User: A lone phenylalanine in a loop near the front of the target is the only one at this binding site, and greasy strands and a helix lie around it. The target is a DUF167 domain-containing protein from Anaerolinea thermolimosa, and the binder is a nanobody. Both are numbered straight along the chain.
Target: MKMRKNKASRFHDGQAGAAITVSVTQNASRNEIHAVQENGLIEVRLTEKNPGRVNEALLAFLGGILGGAAHPLEIVAGIQSSEKLVTILGLSAEQVQEKILAQIPHQ
Starting nanobody: QVQLQESGGGLVQAGGSLRLSCAASGSTSGILAMGWYRQAPGKQREFVAISFGRSTEYAGSVKGRFTISRDNAKNTVYLQMNSLEPEDTAVYYCNVLKGFFSYWGQGTQVTVSA

The two are predicted to dock like this:
Amino acid sequence: MKMRKNKASRFHDGQAGAAITVSVTQNASRNEIHAVQENGLIEVRLTEKNPGRVNEALLAFLGGILGGAAHPLEIVAGIQSSEKLVTILGLSAEQVQEKILAQIPHQ
Amino acid sequence: QVQLQESGGGLVQAGGSLRLSCAASGSTSGILAMGWYRQAPGKQREFVAISFGRSTEYAGSVKGRFTISRDNAKNTVYLQMNSLEPEDTAVYYCNVLKGFFSYWGQGTQVTVSA
């Protein structure tokens, strides 16, 4: 099979899913998806203040949006950076896009 | 629509080197990540390397031997493969993430003989 749109198996030993890119701002007034840039970069704001806990907070927040334990998430690049690549098992790119965009008023 | 063209595959003896290239064309503005995967006969496709912003990541089996790099002006990603082993034999696929969607090349064969 030619793999024209199968993203998640590339980051998770061949398991199916999707990938998203996020830019995280800490120490915000609330957890939110603030915007999605034209190139697809998702601007995420988190209340977490401790840099050592931001990745855990990000994954918990995104997990609540994307379906919890049924769809495991992993940061596969950018562990030490505000810009991070996150994979999601068991959802297509279309499903992830829909769920993320639903979080933004006036989409 | 992003089209990907891989090149640089071939036959090489163990211990040798190859450099793979993948040029992206079409709607290439806003490409967020570029990377390489491989699939050996009878095996699942596996991650090799990815470039995302200033970050790079490698599969453990290639760390120290392979180097990914990008030329953003040419929308091209490279994989420098040194100290090749027969176990590196596979079809190598370029992958590009733009928006929420990935795009794949057709693959280039790398064969490492003992």
């Amino acid at each position: 099979m030619k793999m024209r749109k199968n993203k998640a198996s590339r980051f998770h030993d061949g398991q199916a899913g999707a990938a998203i890119t996020v830019s995280v701002t800490q120490n915000a007034s609330r957890n939110e998806i603030h915007a999605v840039q034209e190139n697809g970069l998702i601007e995420v704001r988190l209340t977490e203040k401790n840099p050592g806990r931001v990745n855990e907070a990000l994954l918990a927040f995104l997990g609540g949006i994307l379906g919890g334990a049924a769809h495991p998430l992993e940061i596969v690049a950018g562990i030490q950076s505000s810009e991070k690549l996150v994979t999601i098992l068991g959802l297509s790119a279309e499903q992830v896009q829909e769920k993320i965009l639903a979080q933004i008023p006036h989409q | 629509q992003v089209q990907l063209q891989e090149s640089g595959g071939g036959l090489v003896q163990a211990g040798g080197s190859l450099r793979l290239s993948c040029a992206a064309s079409g709607s290439t503005s806003g490409i967020l990540a570029m990377g390489w995967y491989r699939q050996a006969p009878g095996k699942q496709r596996e991650f090799v390397a990815i470039s995302f912003g200033r970050s790079t990541e490698y599969a453990g089996s290639v760390k120290g031997r392979f180097t990914i790099s990008r030329d953003n002006a040419k929308n091209t990603v490279y994989l420098q493969m040194n100290s090749l082993e027969p176990e590196d034999t596979a079809v190598y696929y370029c992958n590009v993430l733009k928006g929420f969607f990935s795009y794949w090349g057709q693959g280039t064969q790398v064969t490492v003989s003992a």
What holds the two together at the outset?

Advisor: Nothing here has been measured in a binding experiment; the structures and the effects are all computed. In the starting model, the binder's F100 in CDR3 has the widest reach, packing on the target's I20, V36, I42, V96, Q97 and I100. Next to it, F101 covers A93, E94 and Q97. F52 in CDR2 lies over T21, A77, E83, K84 and L85, while L32 in CDR1 rests on T21, N39 and G40. The binder's Y37 and I50 meet that phenylalanine, F11.

User: Round 1 makes L32N in CDR1 and F101L in CDR3. What happens?

Advisor: This pair is expected to reduce affinity sharply, so the parent stays as it was. L32 packed on T21, N39 and G40, and F101 on A93, E94 and Q97. The model no longer places the complex reliably, so the new contacts can't be read. Both mutations shrink or remove greasy surface, which may contribute.

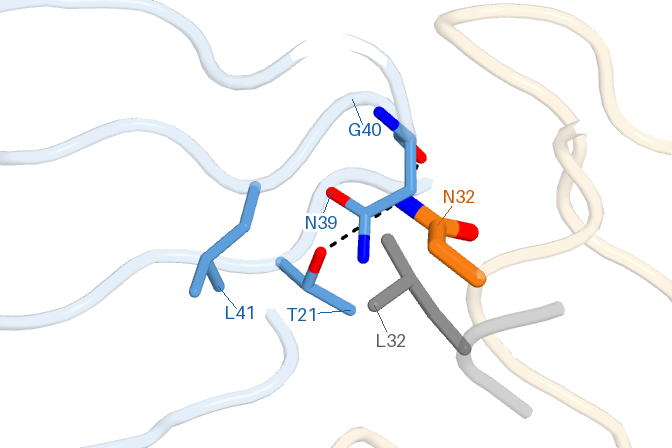
L32N in the binder, shown in orange over the old gray side chain, near the target's T21, N39, G40 and L41 in blue. These views use one predicted model apiece and draw its polar contacts as dashes; the text counts only contacts that most of the models share.

User: Round 2 tries G30R and L32F in CDR1 with F100Y in CDR3. How does that compare with the parent?

Advisor: Affinity is again expected to be reduced by a wide margin, and the parent is kept. G30 only grazed N39, but L32 and F100 both made real contacts. With no dependable placement, the model can't show which of the three matters. One possibility is that tyrosine's hydroxyl sits poorly among I20, V36, I42 and I100.

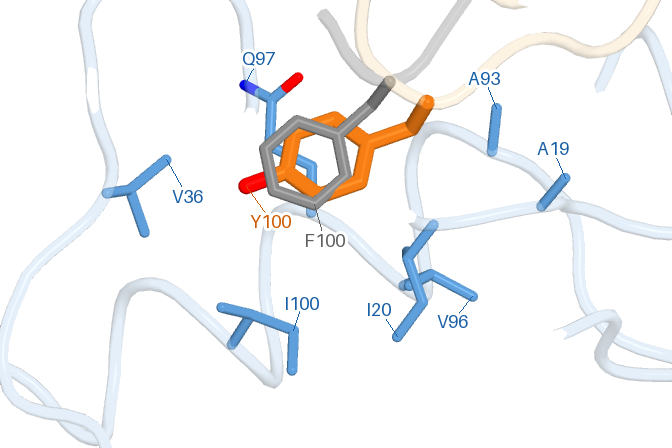
F100Y in the binder, near the target's I20, V36, V96, Q97 and I100.

User: Round 3 combines S29L and L32G in CDR1 with S55T in CDR2. What is the effect?

Advisor: The trio is expected to enhance affinity, and all three mutations pass into the parent. G32 keeps only a light touch on N39, and L29 has no steady contact. T55, which as serine merely brushed A77 and G78, now hydrogen-bonds to S81 and E83, and its backbone also bonds to E83. The binder shifts as well: R54's backbone gains a bond to E83, while F52 leaves A77 and G99 loses its backbone bond to N39. The new polar bonds probably help, but the mutations weren't separated.

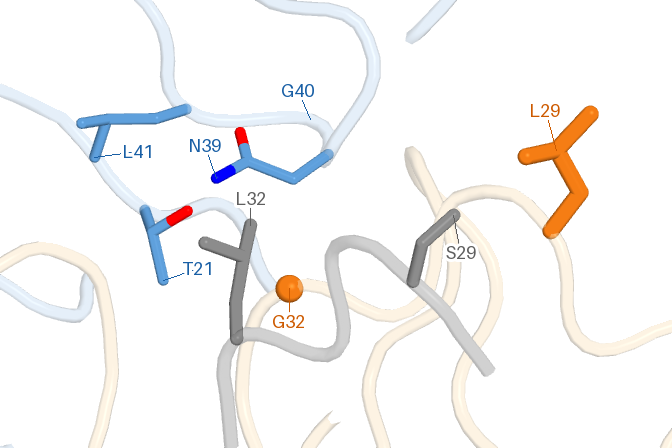
S29L and L32G in the binder, near the target's T21, N39, G40 and L41.

User: Round 4 puts G30N in CDR1 and F52L in CDR2. Does the parent change?

Advisor: Yes: both mutations are carried forward, because together they are expected to enhance affinity. G30 barely met E38 and N39, whereas N30 packs on both, a plausible match of polar groups. L52 holds on to T21, E83 and K84 but gives up L85. The backbone bond between G99 and N39 returns, and L97 leaves I20. How the gain divides between the two is unknown.

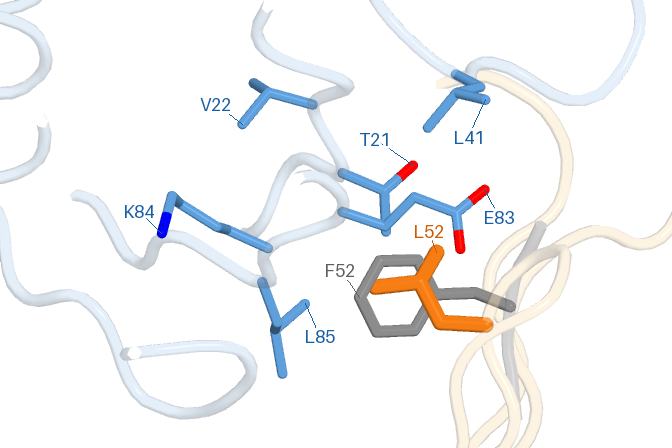
F52L in the binder, near the target's T21, E83, K84 and L85.

User: Round 5 turns to neighbors in CDR3, with F100W and F101P. What do the predictions say?

Advisor: They expect a large reduction in affinity, so the parent holds. F100 packed on I20, V36, I42, V96, Q97 and I100, and F101 on A93. The model finds no reliable arrangement for the new pair. Tryptophan's extra bulk may not fit where F100 sat, and proline removes the ring at 101, but neither was tested alone.

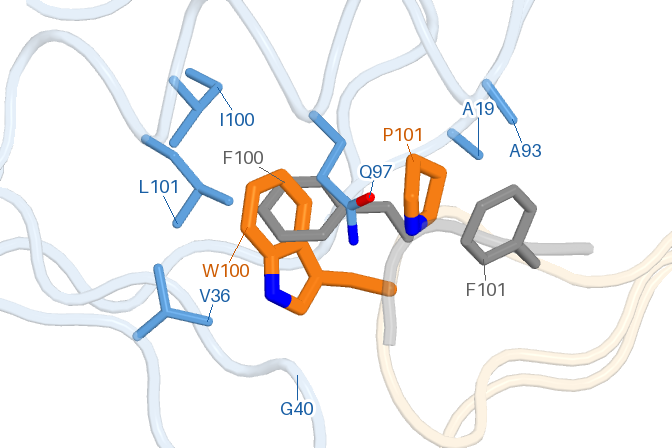
F100W and F101P in the binder, near the target's V36, A93, Q97 and I100.

User: Round 6 makes G53H and T55R in CDR2, plus F100Y in CDR3. Where does that land?

Advisor: Below the parent, which is retained: the set is expected to reduce affinity, though less drastically than round 5. H53 gains hydrogen bonds to T21 and N39, and Y100 keeps most of F100's contacts. R54 also forms a salt bridge with E83. Against that, R55 keeps its bond to S81 but loses those to E83, and L52 leaves T21 and K84. These contacts alone don't explain the drop.

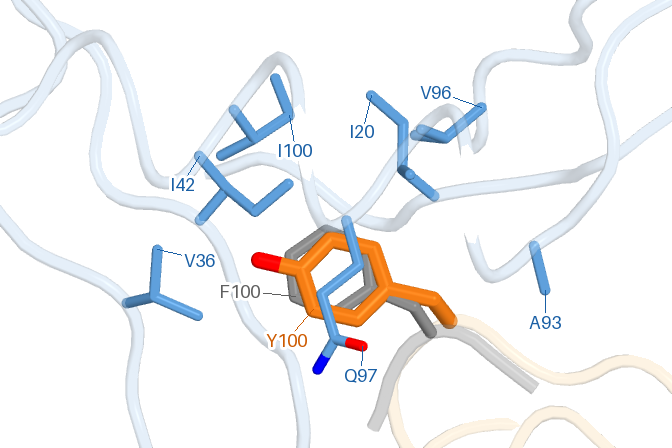
F100Y in the binder, near the target's I20, I42, A93, V96, Q97 and I100.

User: Round 7 changes CDR2 twice, with L52P and E57V. What follows?

Advisor: A steep reduction in affinity is expected, and neither mutation is adopted. L52 packed on T21, E83 and K84, but P52 reaches only E83. E57 packed on A77 and G78 and its side chain bonded to G78's backbone; V57 still packs on G78 but can't make that bond. T55 also loses its bond to S81. Lost packing and lost polar contact could both matter.

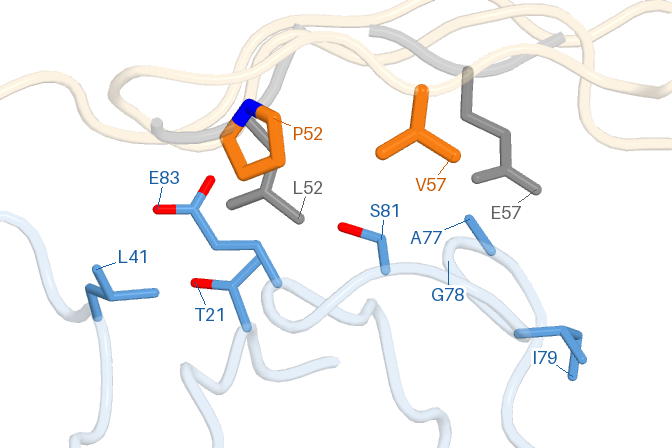
L52P and E57V in the binder, near the target's T21, A77, G78 and E83.

User: Round 8 brings N30D in CDR1 and T55I in CDR2. How do they fare?

Advisor: Poorly: they are expected to reduce affinity by a large amount, leaving the parent in place. D30 still packs on E38 and N39, but it brings a negative charge close to negative E38. I55 packs on S81 and E83 without T55's hydrogen bonds, and R54 loses its backbone bond to E83. Repulsion and missing bonds both fit the result, and the round can't weigh them.

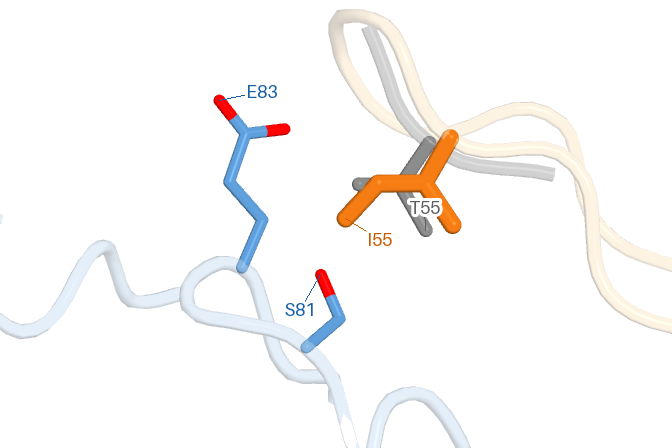
T55I in the binder, near the target's S81 and E83.

User: Round 9 pairs N30W in CDR1 with S102G in CDR3. And the outcome?

Advisor: Affinity is expected to fall far below the parent's, so the parent stays. N30 packed on E38 and N39, while W30 keeps only N39. S102 packed on F11, and G102, with no side chain, has no steady contact there. The lost contacts agree with the prediction without showing which mutation costs more.

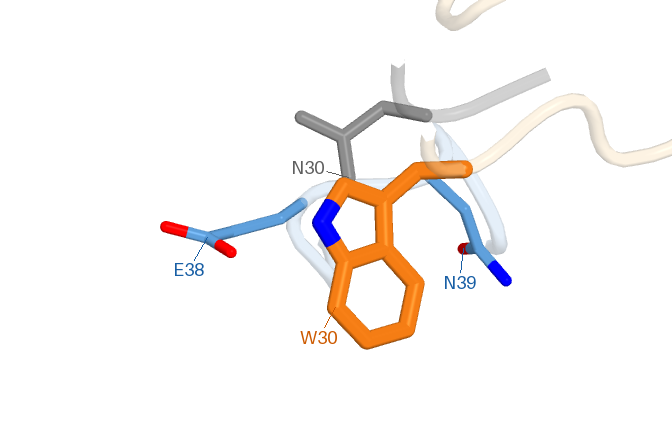
N30W in the binder, near the target's E38 and N39.

User: Round 10 makes K98D and F100I, both in CDR3. What is predicted?

Advisor: The pair is expected to reduce affinity greatly, and the parent is unchanged. K98 scarcely met N39, whereas F100 packed on six target residues. The model gives no trustworthy placement, so the new contacts are unknown. Isoleucine is greasy but lacks the aromatic ring, which may be part of the problem; the charge reversal at 98 may be another.

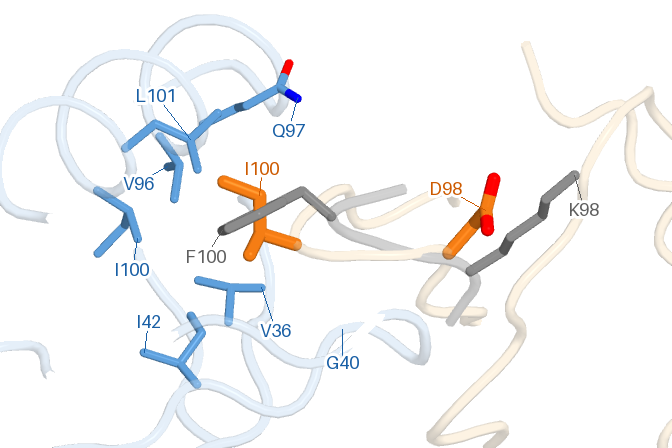
K98D and F100I in the binder, near the target's V36, I42, V96, Q97 and I100.

User: Round 11 makes N30G in CDR1 with L52M and G53V in CDR2. Does this move the prediction?

Advisor: Hardly: affinity is expected to stay about the same, and the parent is kept. G30 falls back to a light touch on E38 and N39. M52 keeps L52's contacts and adds L85, and V53 packs on L41. In exchange, T55 loses its bond to S81 and E57 its bond to G78's backbone. Gains and losses may roughly cancel.

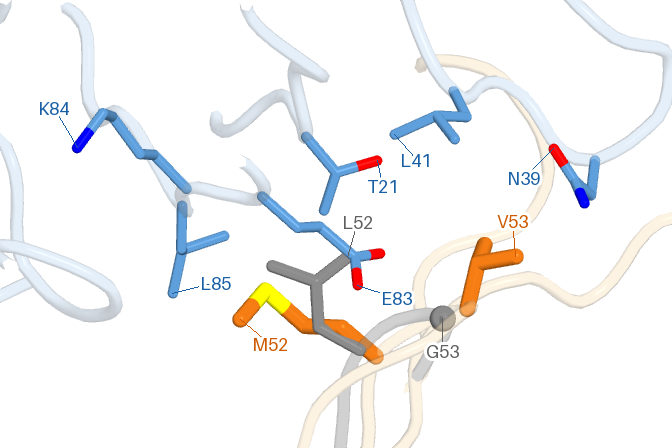
L52M and G53V in the binder, near the target's T21, L41, E83, K84 and L85.

User: Round 12 tries L52Y in CDR2 and F100L in CDR3. What becomes of affinity?

Advisor: It is expected to be reduced severely, so the parent remains. L52 packed on T21, E83 and K84, and F100 filled the greasy patch around I20, V36, I42 and I100. No reliable placement emerges for Y52 and L100, so the contacts can't assign blame. Losing the ring at 100 is one plausible cause.

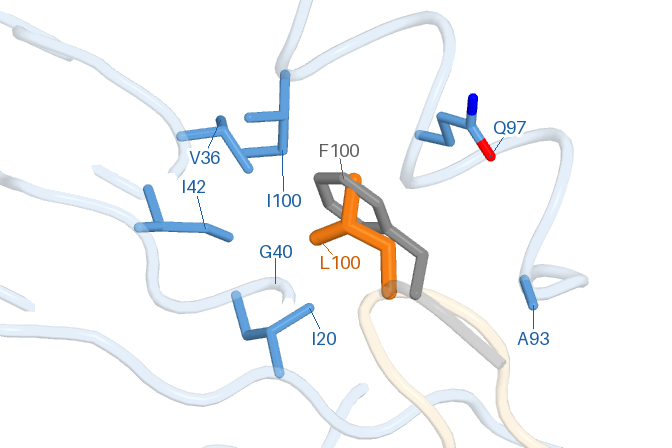
F100L in the binder, near the target's I20, V36, I42, Q97 and I100.

User: Round 13 has F100L again, now with I50G and R54L in CDR2. What is the result?

Advisor: Another large reduction in affinity is expected, and the parent stands. This time the contacts are visible: L100 keeps V36, I42, Q97 and I100 and adds the target's L101, but loses I20 and V96. I50 packed on L85, and G50 touches nothing steadily. L54 lacks R54's backbone bond to E83. The binder also shifts, so the smaller side chains at 50 and 100 are only a likely part of the cause.

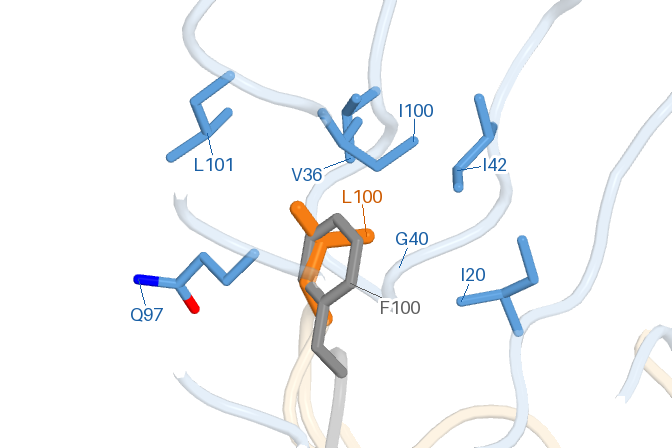
F100L in the binder, near the target's I20, V36, I42, Q97, I100 and L101.

User: Round 14 makes T55S in CDR2 and G99H in CDR3. Better or worse than the parent?

Advisor: Worse, since the two are expected to reduce affinity, and the parent is retained. S55 keeps its bonds to E83 but loses the one to S81, and E57 lets go of G78's backbone. H99 keeps the backbone bond to N39, packs on G40 and bonds to Q97. Those additions evidently don't make up the difference, and the contacts don't say why.

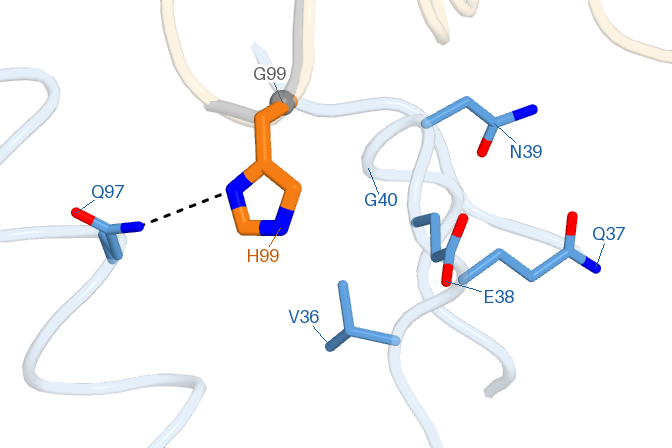
G99H in the binder, near the target's N39, G40 and Q97.

User: Round 15 makes L29E in CDR1 and E57D in CDR2. What now?

Advisor: Both enter the parent, as together they are expected to enhance affinity. Position 29 has no steady target contact before or after. D57 keeps the negative charge, the packing on A77 and the side-chain bond to G78's backbone, though it no longer packs on G78. W104 leaves H12. The contacts don't account for the gain.

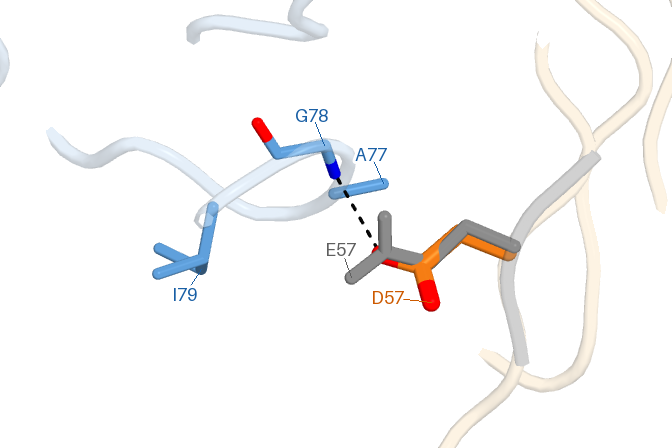
E57D in the binder, near the target's A77, G78 and I79.

User: Round 16 makes L52F and T55Q, both in CDR2. How does it compare?

Advisor: The parent keeps its place, because this pair is expected to reduce affinity. F52 packs on T21, E83 and K84, just as L52 did. Q55 still bonds to S81 and packs on E83, but T55's hydrogen bonds to E83 are gone, which may explain the loss. L97 gains I20, apparently without enough benefit.

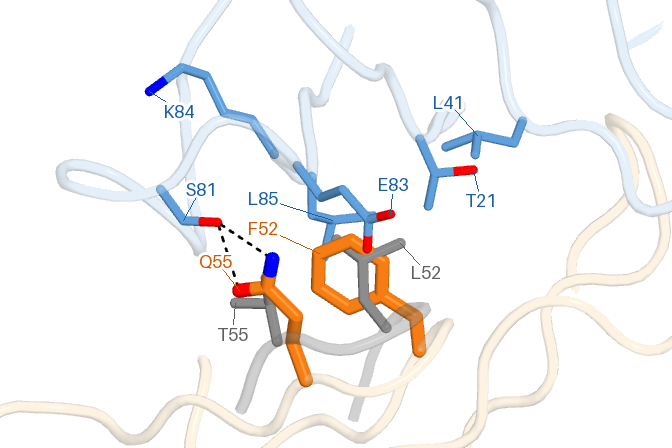
L52F and T55Q in the binder, near the target's T21, S81, E83 and K84.

User: Which design finishes on top, then?

Advisor: The parent from round 15. Relative to the start it carries S29E, G30N, L32G, F52L, S55T and E57D, and it is expected to bind far more strongly.
Final nanobody: QVQLQESGGGLVQAGGSLRLSCAASGSTENIGAMGWYRQAPGKQREFVAISLGRTTDYAGSVKGRFTISRDNAKNTVYLQMNSLEPEDTAVYYCNVLKGFFSYWGQGTQVTVSA

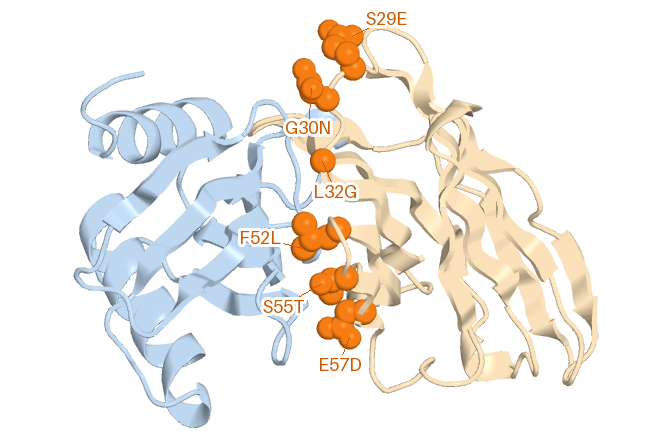
The whole complex, with the target in pale blue, the binder in pale orange and the changed side chains as orange spheres.

User: What does this target want from a binder?

Advisor: The predictions favor phenylalanine at 100, set among I20, V36, I42, V96, Q97 and I100. Tyrosine, tryptophan, isoleucine and leucine all appeared in weaker designs, though always with other mutations. Keeping F101 against A93 and E94 also looks prudent.

In CDR2, they favor a small side chain at 55 that can hydrogen-bond to both S81 and E83. Threonine does this; serine, arginine, isoleucine and glutamine all came in losing combinations. At 52, leucine suits T21, E83 and K84, and methionine seems tolerable, while proline, tyrosine and phenylalanine came with losses. An acid at 57 can bond to G78's backbone, which valine can't.

In CDR1, asparagine at 30 suits E38 and N39, but glycine was part of a round that came out even, so its benefit is uncertain. Avoid an acid beside E38, and be wary of tryptophan there. Glycine at 32 belongs to the winning design, though its own share is unproven. The gain that came with E29 and D57 remains unexplained.